# Designing a minibinder for an ASCH domain-containing protein

How can a small, soluble protein cover a greasy helix without stranding the charges around it? That is the problem posed by this site on an ASCH domain-containing protein from a Hyphomicrobiaceae bacterium. Methionine, isoleucine, valine and alanine offer nonpolar surface, while nearby arginines and an aspartate need water or polar partners. All structures and binding outcomes here are computed; none has been measured.

Target sequence: MQRDAITGLSFAVGQCWTYRAPPGFEHSRLVIGAIVTHHASPDVVCVSVLNAPQRQPDASIIAITVPFLPLSAEAMRHTVTALAATDARPAEAFRAAYEAWRSDPRGLSYFSVPFEGFLDQLVARQMAAIAGVDVDSLR

Starting 68-residue binder: NEALRRIEALLYFAPAFLSVNPDFVIDLDRLERERERIDEDDEEALEALLEELKRYVEEIYRYVERSR

Backbone model:
Amino acid sequence: MQRDAITGLSFAVGQCWTYRAPPGFEHSRLVIGAIVTHHASPDVVCVSVLNAPQRQPDASIIAITVPFLPLSAEAMRHTVTALAATDARPAEAFRAAYEAWRSDPRGLSYFSVPFEGFLDQLVARQMAAIAGVDVDSLR
Amino acid sequence: NEALRRIEALLYFAPAFLSVNPDFVIDLDRLERERERIDEDDEEALEALLEELKRYVEEIYRYVERSR
């Protein structure tokens, strides 16, 4: 069953979504705090991630708040599983992070690969995609 | 120039990785200085820098895989 085509999902600020989080973090949520549209590029859905898993140096995993995570609309569609609420607020630090990101003179960056809970994995996958690295060869 | 675009994007995302993995070591300042010294028309030098960046990307990916 293929779900990577346009699914018809409609995103709006205040929505709180579930996603396929790692075991033990099923209560983690994505809260949409902003949606950026641009005539020449994909929509960017900016979220906070509540109760995200974070690896510690001692190999333990704790819950953290990721205040700001910009995903392309396509990446967001492949990330989320169900709408849990429509009047949620993003993390307290979301607005400041969003304004800094919006003002970056290098332009707007975003992730084009799905989020599965770990930020280090998300960044690593995005960098591999940019570099054209064949991750299968790295086993 | 494709190599240039990939280099710029990788240098943009590398700080995000370090912010979530503060114990991982990569000398971003040196890499950024190398990029600044390369003429945007010097395709050979850009390809060499991209190949170096690919090695860091592979190391990052293996680090993440080992931590899982």

The binder meets the target mainly through helices 1 and 3. Mutations are always in the binder, and each round is compared with the best design so far. Residues numbered above 68 belong to the target; lower numbers are the binder's unless marked otherwise.

## Round 1: E2D + R68N

What happens when residues at both ends of the binder get shorter?

Prediction: Predicted affinity increases, and both mutations are kept. R68 lies against target F118 but brings its positive charge close to target R55. N68 instead touches that arginine and hydrogen-bonds to it, plausibly replacing repulsion with attraction. Position 2 makes no lasting contact, although its contribution cannot be separated.

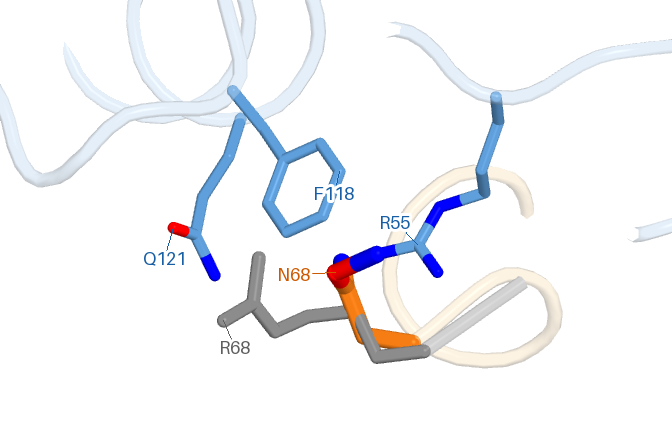
R68N near target R55, F118 and Q121, with the old side chain gray, the new one orange and target residues blue. Dashes in these pictures mark polar contacts in a single prediction; the description keeps to bonds found in a majority of the models.

## Round 2: A14E + R62W

How do a glutamate in helix 1 and a tryptophan in helix 3 fare?

Prediction: This design scores far below the best so far and is dropped. Before and after, position 14 only grazes target M127 and position 62 only grazes L138, so contacts do not explain the loss. A charge beside nonpolar methionine may be costly.

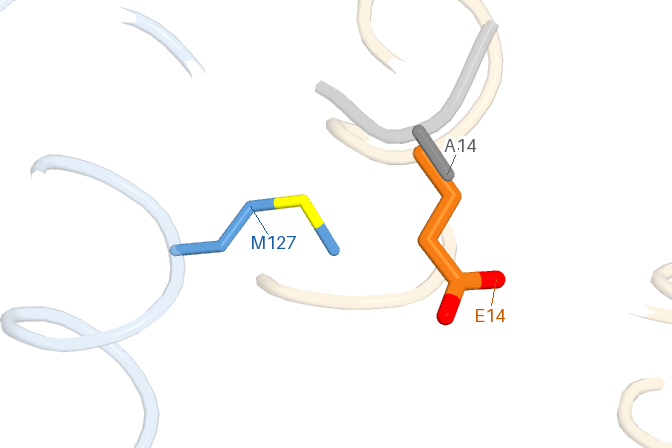
A14E beside target M127.

## Round 3: Y12F + N21S + E34T + S67N

What follows from removing a hydroxyl and exchanging three polar residues?

Prediction: The set is predicted to be beneficial and is carried forward. F12 gives up tyrosine's hydrogen bond to target S109 but still rests against S109 and R106. N67 preserves a backbone hydrogen bond with target R55, and N68 gains a hydrogen bond to Q121, a possible source of the improvement. Position 21 still just brushes D120, and position 34 has no stable contact.

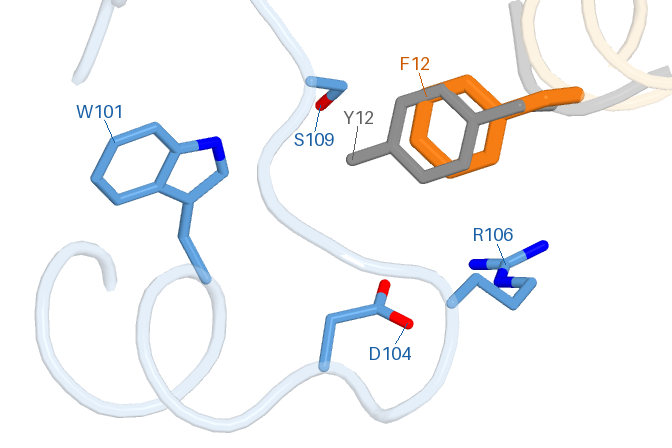
Y12F with target W101, D104, R106 and S109.

## Round 4: L4E + R37V

Does making the binder more negative matter here?

Prediction: The pair is predicted to be neutral and is not kept. Neither position, in helix 1 or helix 2, touches the target consistently with either side chain.

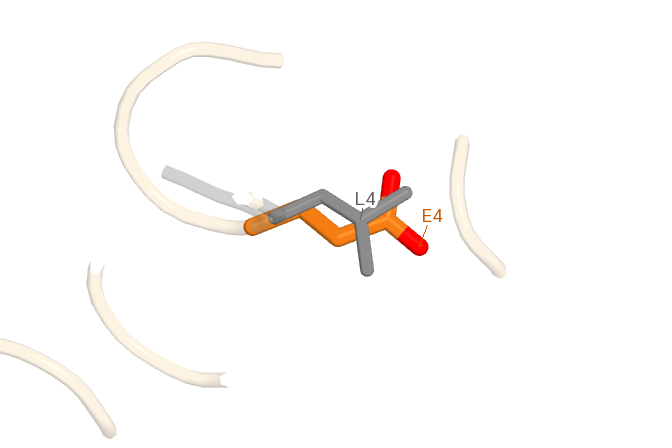
L4E, with no target residue close enough to draw.

## Round 5: R6M + I60T

What if helix 1 loses a charge and helix 3 gains a hydroxyl?

Prediction: Predicted affinity is much lower, so both are discarded. R6 lies against target I130 and hydrogen-bonds to the backbone of A131; methionine touches A131 but cannot supply that bond. I60 covers A124 and M127, whereas smaller, polar threonine hardly reaches A124. Either loss could matter.

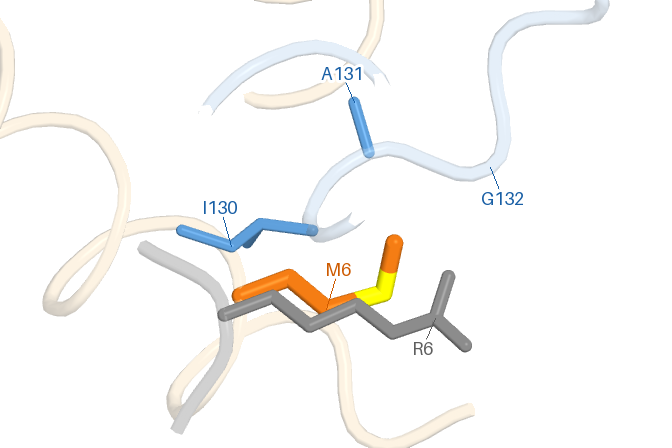
R6M with target I130, A131 and G132.

## Round 6: A9I + L10I + F12E + F17L

How does helix 1 respond to four new side chains?

Prediction: The design is far less likely to bind, by the model, and is set aside. Position 9 stays on target I130, but I10 loses M127 and E12 loses S109. L17 keeps V123 while trading D120 for M127. A new salt bridge between binder E65 and target R125 apparently cannot offset the altered packing.

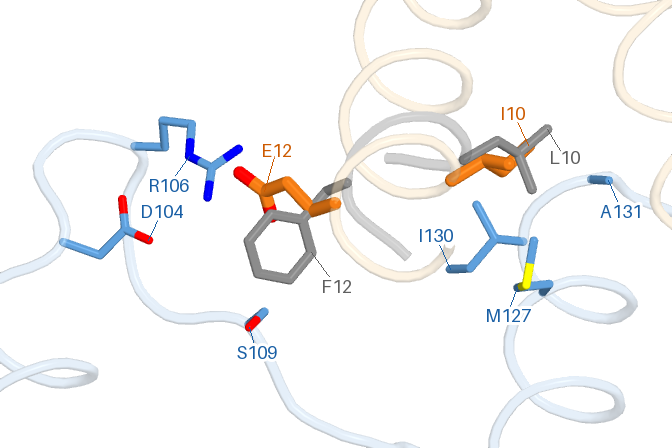
L10I and F12E with target D104, R106, S109, M127, I130 and A131.

## Round 7: A14M + A16L + L18E + L28E

What comes of enlarging two alanines and turning two leucines into glutamates?

Prediction: This design scores above the best so far and replaces it. The alanines scarcely reach the target, whereas M14 packs against M127 and L16 against V123. F13 also gains V123 and F17 gains M127, though I60 loses A124 and V64 loses D120. Positions 18 and 28 remain without lasting contacts. Fuller nonpolar coverage is a likely explanation, but no mutation is tested alone.

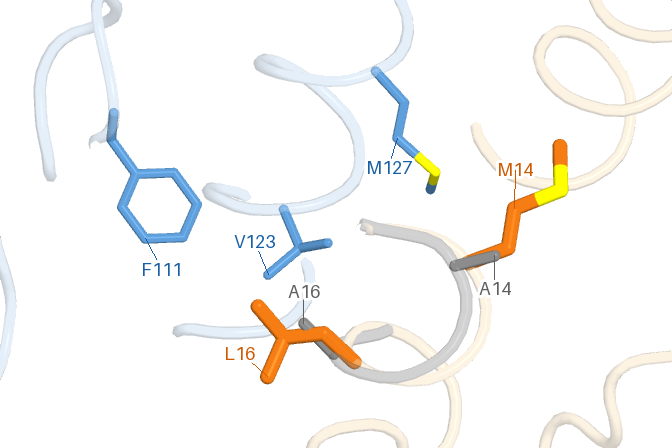
A16L and A14M with target F111, V123 and M127.

## Round 8: R6Y + L10Y + F12Y + N68L

How are three tyrosines and a terminal leucine received?

Prediction: Predicted affinity decreases sharply, and none is kept. Y6 lacks arginine's hydrogen bonds to the backbone of target I130 and A131. L10 nestles against those two residues and M127, but Y10 merely skims M127, suggesting a poor fit. L68 loses the bond to target R55. Y12 restores the S109 hydrogen bond without rescuing the design.

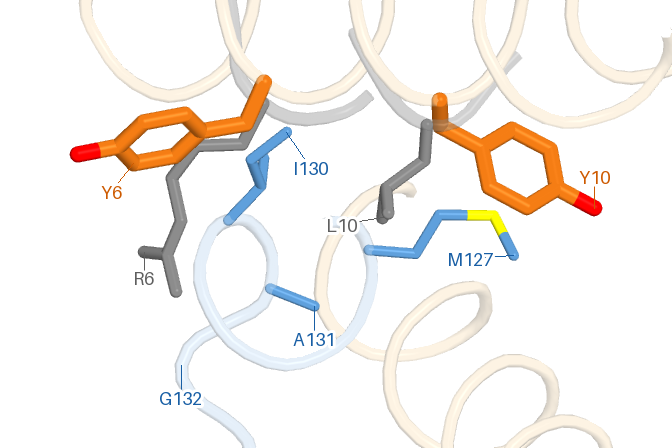
R6Y and L10Y with target M127, I130, A131 and G132.

## Round 9: L10V + K54E + I60L + Y61F

What do three conservative swaps and a charge reversal do?

Prediction: Together they are predicted to be deleterious and are dropped. Shorter V10 misses target M127. F61 retains V135 and L138 but loses tyrosine's contacts with A124 and R125. Binder positions 54 and 60 keep their partners, so thinner packing at 10 and 61 is a reasonable suspect.

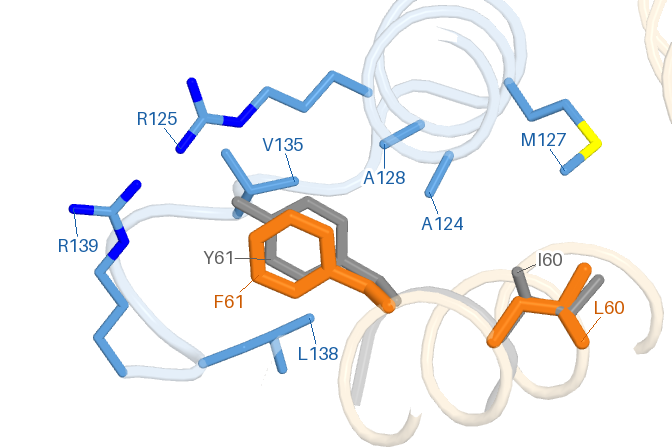
Y61F and I60L with target A124, R125, M127, A128, V135, L138 and R139.

## Round 10: K54R + E58M + N67S + N68S

What is the effect of reworking helix 3 and the tail?

Prediction: Predicted affinity is about the same, and the best design so far stands. Binder R54 gains a hydrogen bond to the backbone of target A131 as R6 loses its own. M58 touches V133 and L138, as glutamate does. Both serines lose their hydrogen bonds with target R55, so those bonds are either dispensable or compensated for.

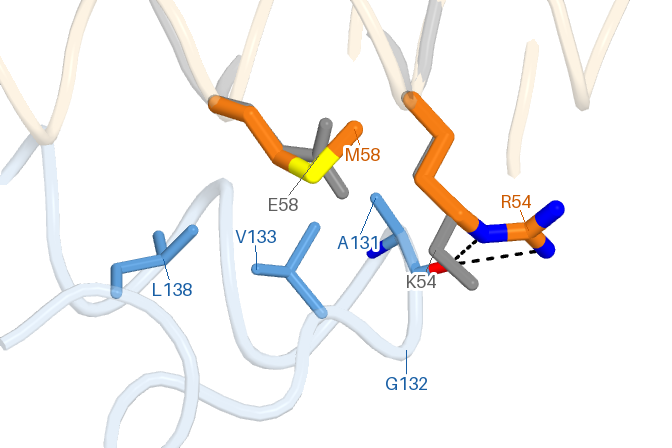
K54R and E58M with target A131, G132, V133 and L138.

## Round 11: R6Q + V57I + E58P + N68Y

How does a set that puts proline in helix 3 fare?

Prediction: It scores far below the best design so far and is discarded. The model cannot place this binder reliably, so its contacts are unknown. Proline lacks the backbone NH that a helix uses and may distort the stretch facing target V133 and L138, but the other mutations could also contribute.

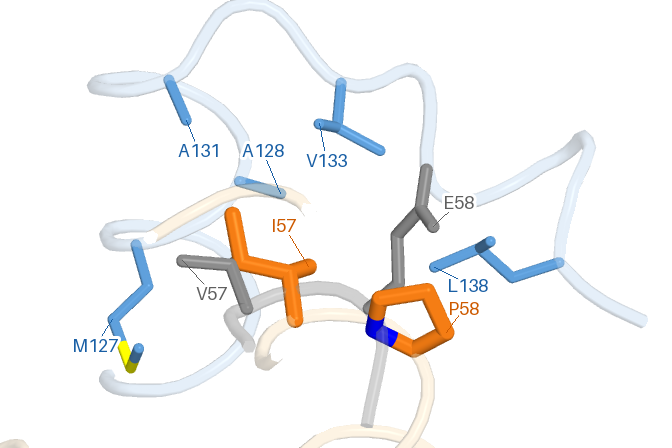
V57I and E58P with target M127, A128, A131, V133 and L138.

## Round 12: R6K + M14L + L16W + Y61D

What happens when helix 1 gains an aromatic ring and helix 3 loses one?

Prediction: Predicted affinity is lower, and the set is not kept. Y61 spans target A124, R125, V135 and L138; short, charged D61 holds none of them. K6 stays on I130 without arginine's backbone bonds. L14 keeps M127, and W16 adds P70 and F111 to V123, but that wider reach seems insufficient to cover the losses.

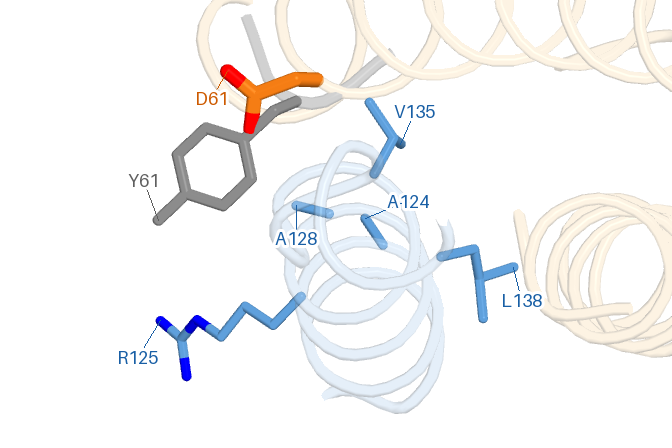
Y61D with target A124, R125, A128, V135 and L138.

## Round 13: F17L + V57L + R62V + N67Y

How do these four changes of side-chain shape play out?

Prediction: The model finds this design much less likely to bind, and it is dropped. Binder V57 sits among target M127, A128, A131 and V133; leucine keeps only the first two, suggesting it fits this spot poorly. Y67 touches target R55 without the backbone hydrogen bond. L17 keeps its partners, while position 62 loses only a faint contact with L138.

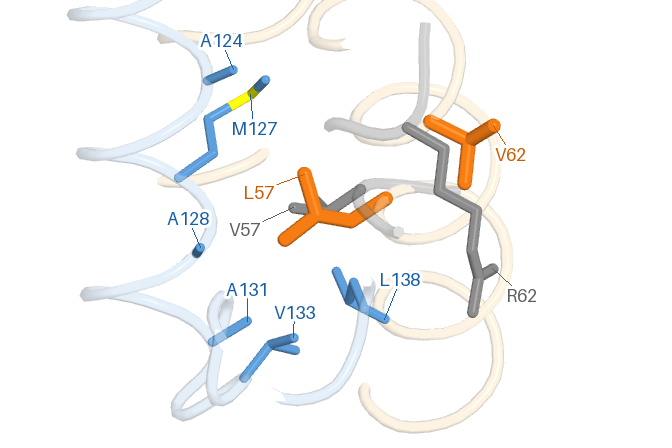
V57L and R62V with target A124, M127, A128, A131, V133 and L138.

## Round 14: L10F + F13V

What if the phenylalanine moves one turn along helix 1?

Prediction: Predicted affinity decreases, so the pair is discarded. F13 reaches target F111, V123, Q126, M127 and I130, whereas valine reaches only I130. F10 holds M127 and I130 but loses A131, and apparently cannot replace the ring at 13.

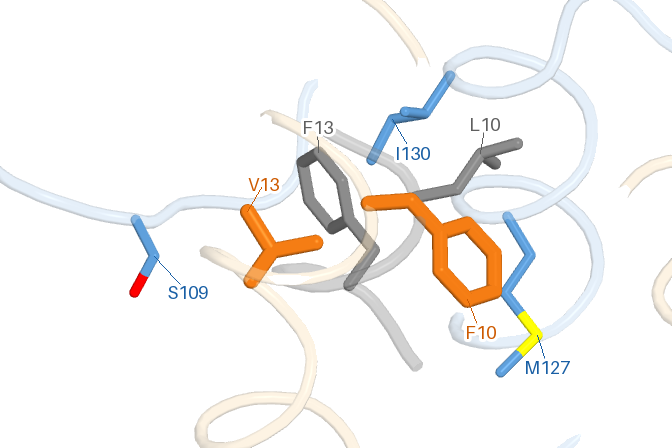
F13V and L10F with target S109, M127 and I130, the old binder laid onto the new pose.

## Round 15: V20R + V57W

What results from enlarging two valines?

Prediction: The pair is predicted to be strongly deleterious and is not kept. R20 preserves valine's contacts with target L119 and D120 and its backbone bond with target Q54. W57 loses A131 but adds V135, L138 and a hydrogen bond to the A124 backbone. R6 loses both backbone bonds, hinting that the added bulk disturbs the fit elsewhere.

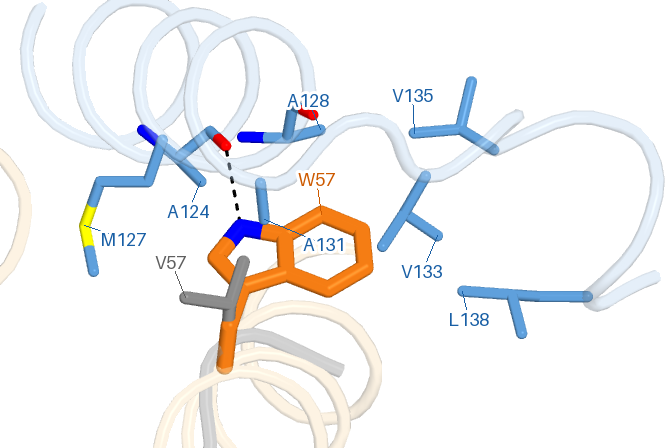
V57W with target A124, M127, A128, A131, V133, V135 and L138.

## Round 16: L10V + F12Y + F17Y + E65D

How do two added hydroxyls and two shortened side chains fare?

Prediction: The design scores below the best so far and is set aside. Y12 hydrogen-bonds to target S109, Y17 adds A124 to its partners, and position 65 has no stable contact either way. V10 again loses M127, a plausible cost shared with round 9.

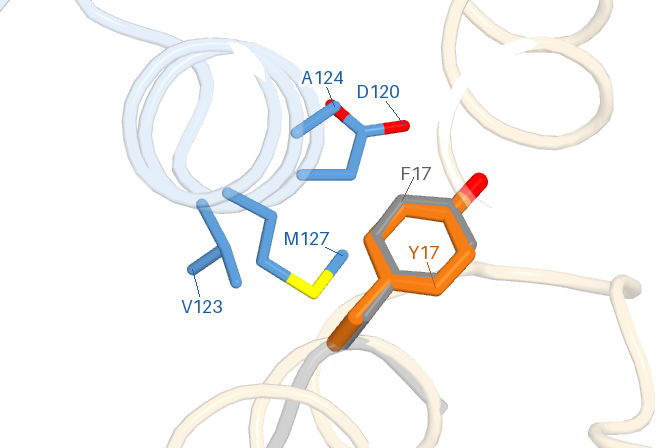
F17Y with target D120, V123, A124 and M127.

## Round 17: V20L + V57W

What changes when tryptophan at 57 is paired with leucine at 20?

Prediction: Predicted affinity is far lower than for the best design so far, and the pair is dropped. The binder shifts position. L20 keeps target L119 and gains L69 and F111, but loses D120 and the backbone bond with target Q54. W57 again trades away A131, and F13 loses F111 and V123. Two large losses with tryptophan suggest it is too bulky here, though position 20 changes both times.

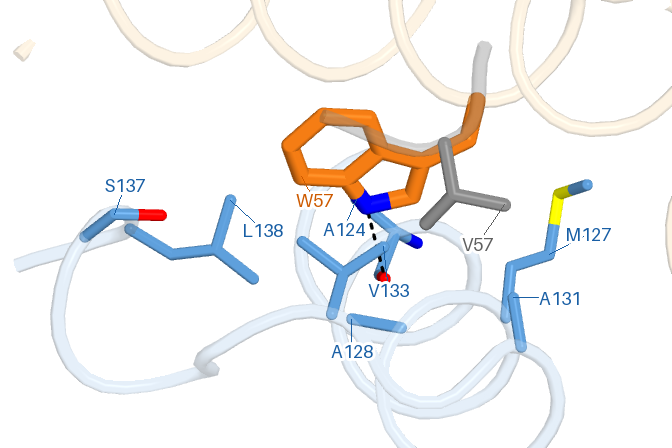
V57W with target A124, M127, A128, A131, V133, S137 and L138.

## What this target wants from a binder

The best design overall comes from round 7 and also carries the mutations of rounds 1 and 3. It scores far above the start, with a confidently modelled interface.

Final sequence: NDALRRIEALLFFMPLFESVSPDFVIDEDRLERTRERIDEDDEEALEALLEELKRYVEEIYRYVERNN

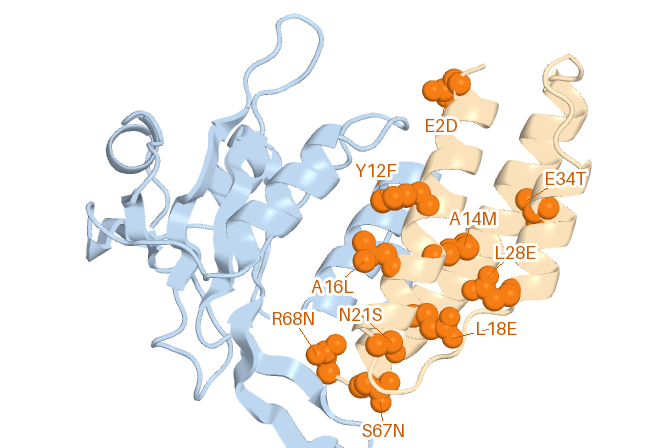
The final complex, with the target pale blue, the binder pale orange and side chains that differ from the start shown as orange spheres.

The predictions favor close nonpolar coverage of target V123, M127 and I130. On binder helix 1, that means leucine at 10, phenylalanine at 13 and 17, and side chains with some reach at 14 and 16, such as methionine and leucine. On helix 3, they favor compact valine at 57, nonpolar isoleucine at 60, and tyrosine at 61 stretching to target V135 and L138.

At the edges, they favor arginine at 6 to reach the backbone of target I130 and A131, and small, uncharged polar residues at 67 and 68 near target R55. A ring at 12 does not appear to need a hydrogen bond to S109.

The predictions argue against extra bulk at 57, smaller side chains at 10 or 13, acidic residues at 14 or 61, proline within helix 3, and positive charge beside target R55. Because every round combines mutations, these preferences are inferences, best supported where a pattern repeats, as at binder positions 6, 10 and 57.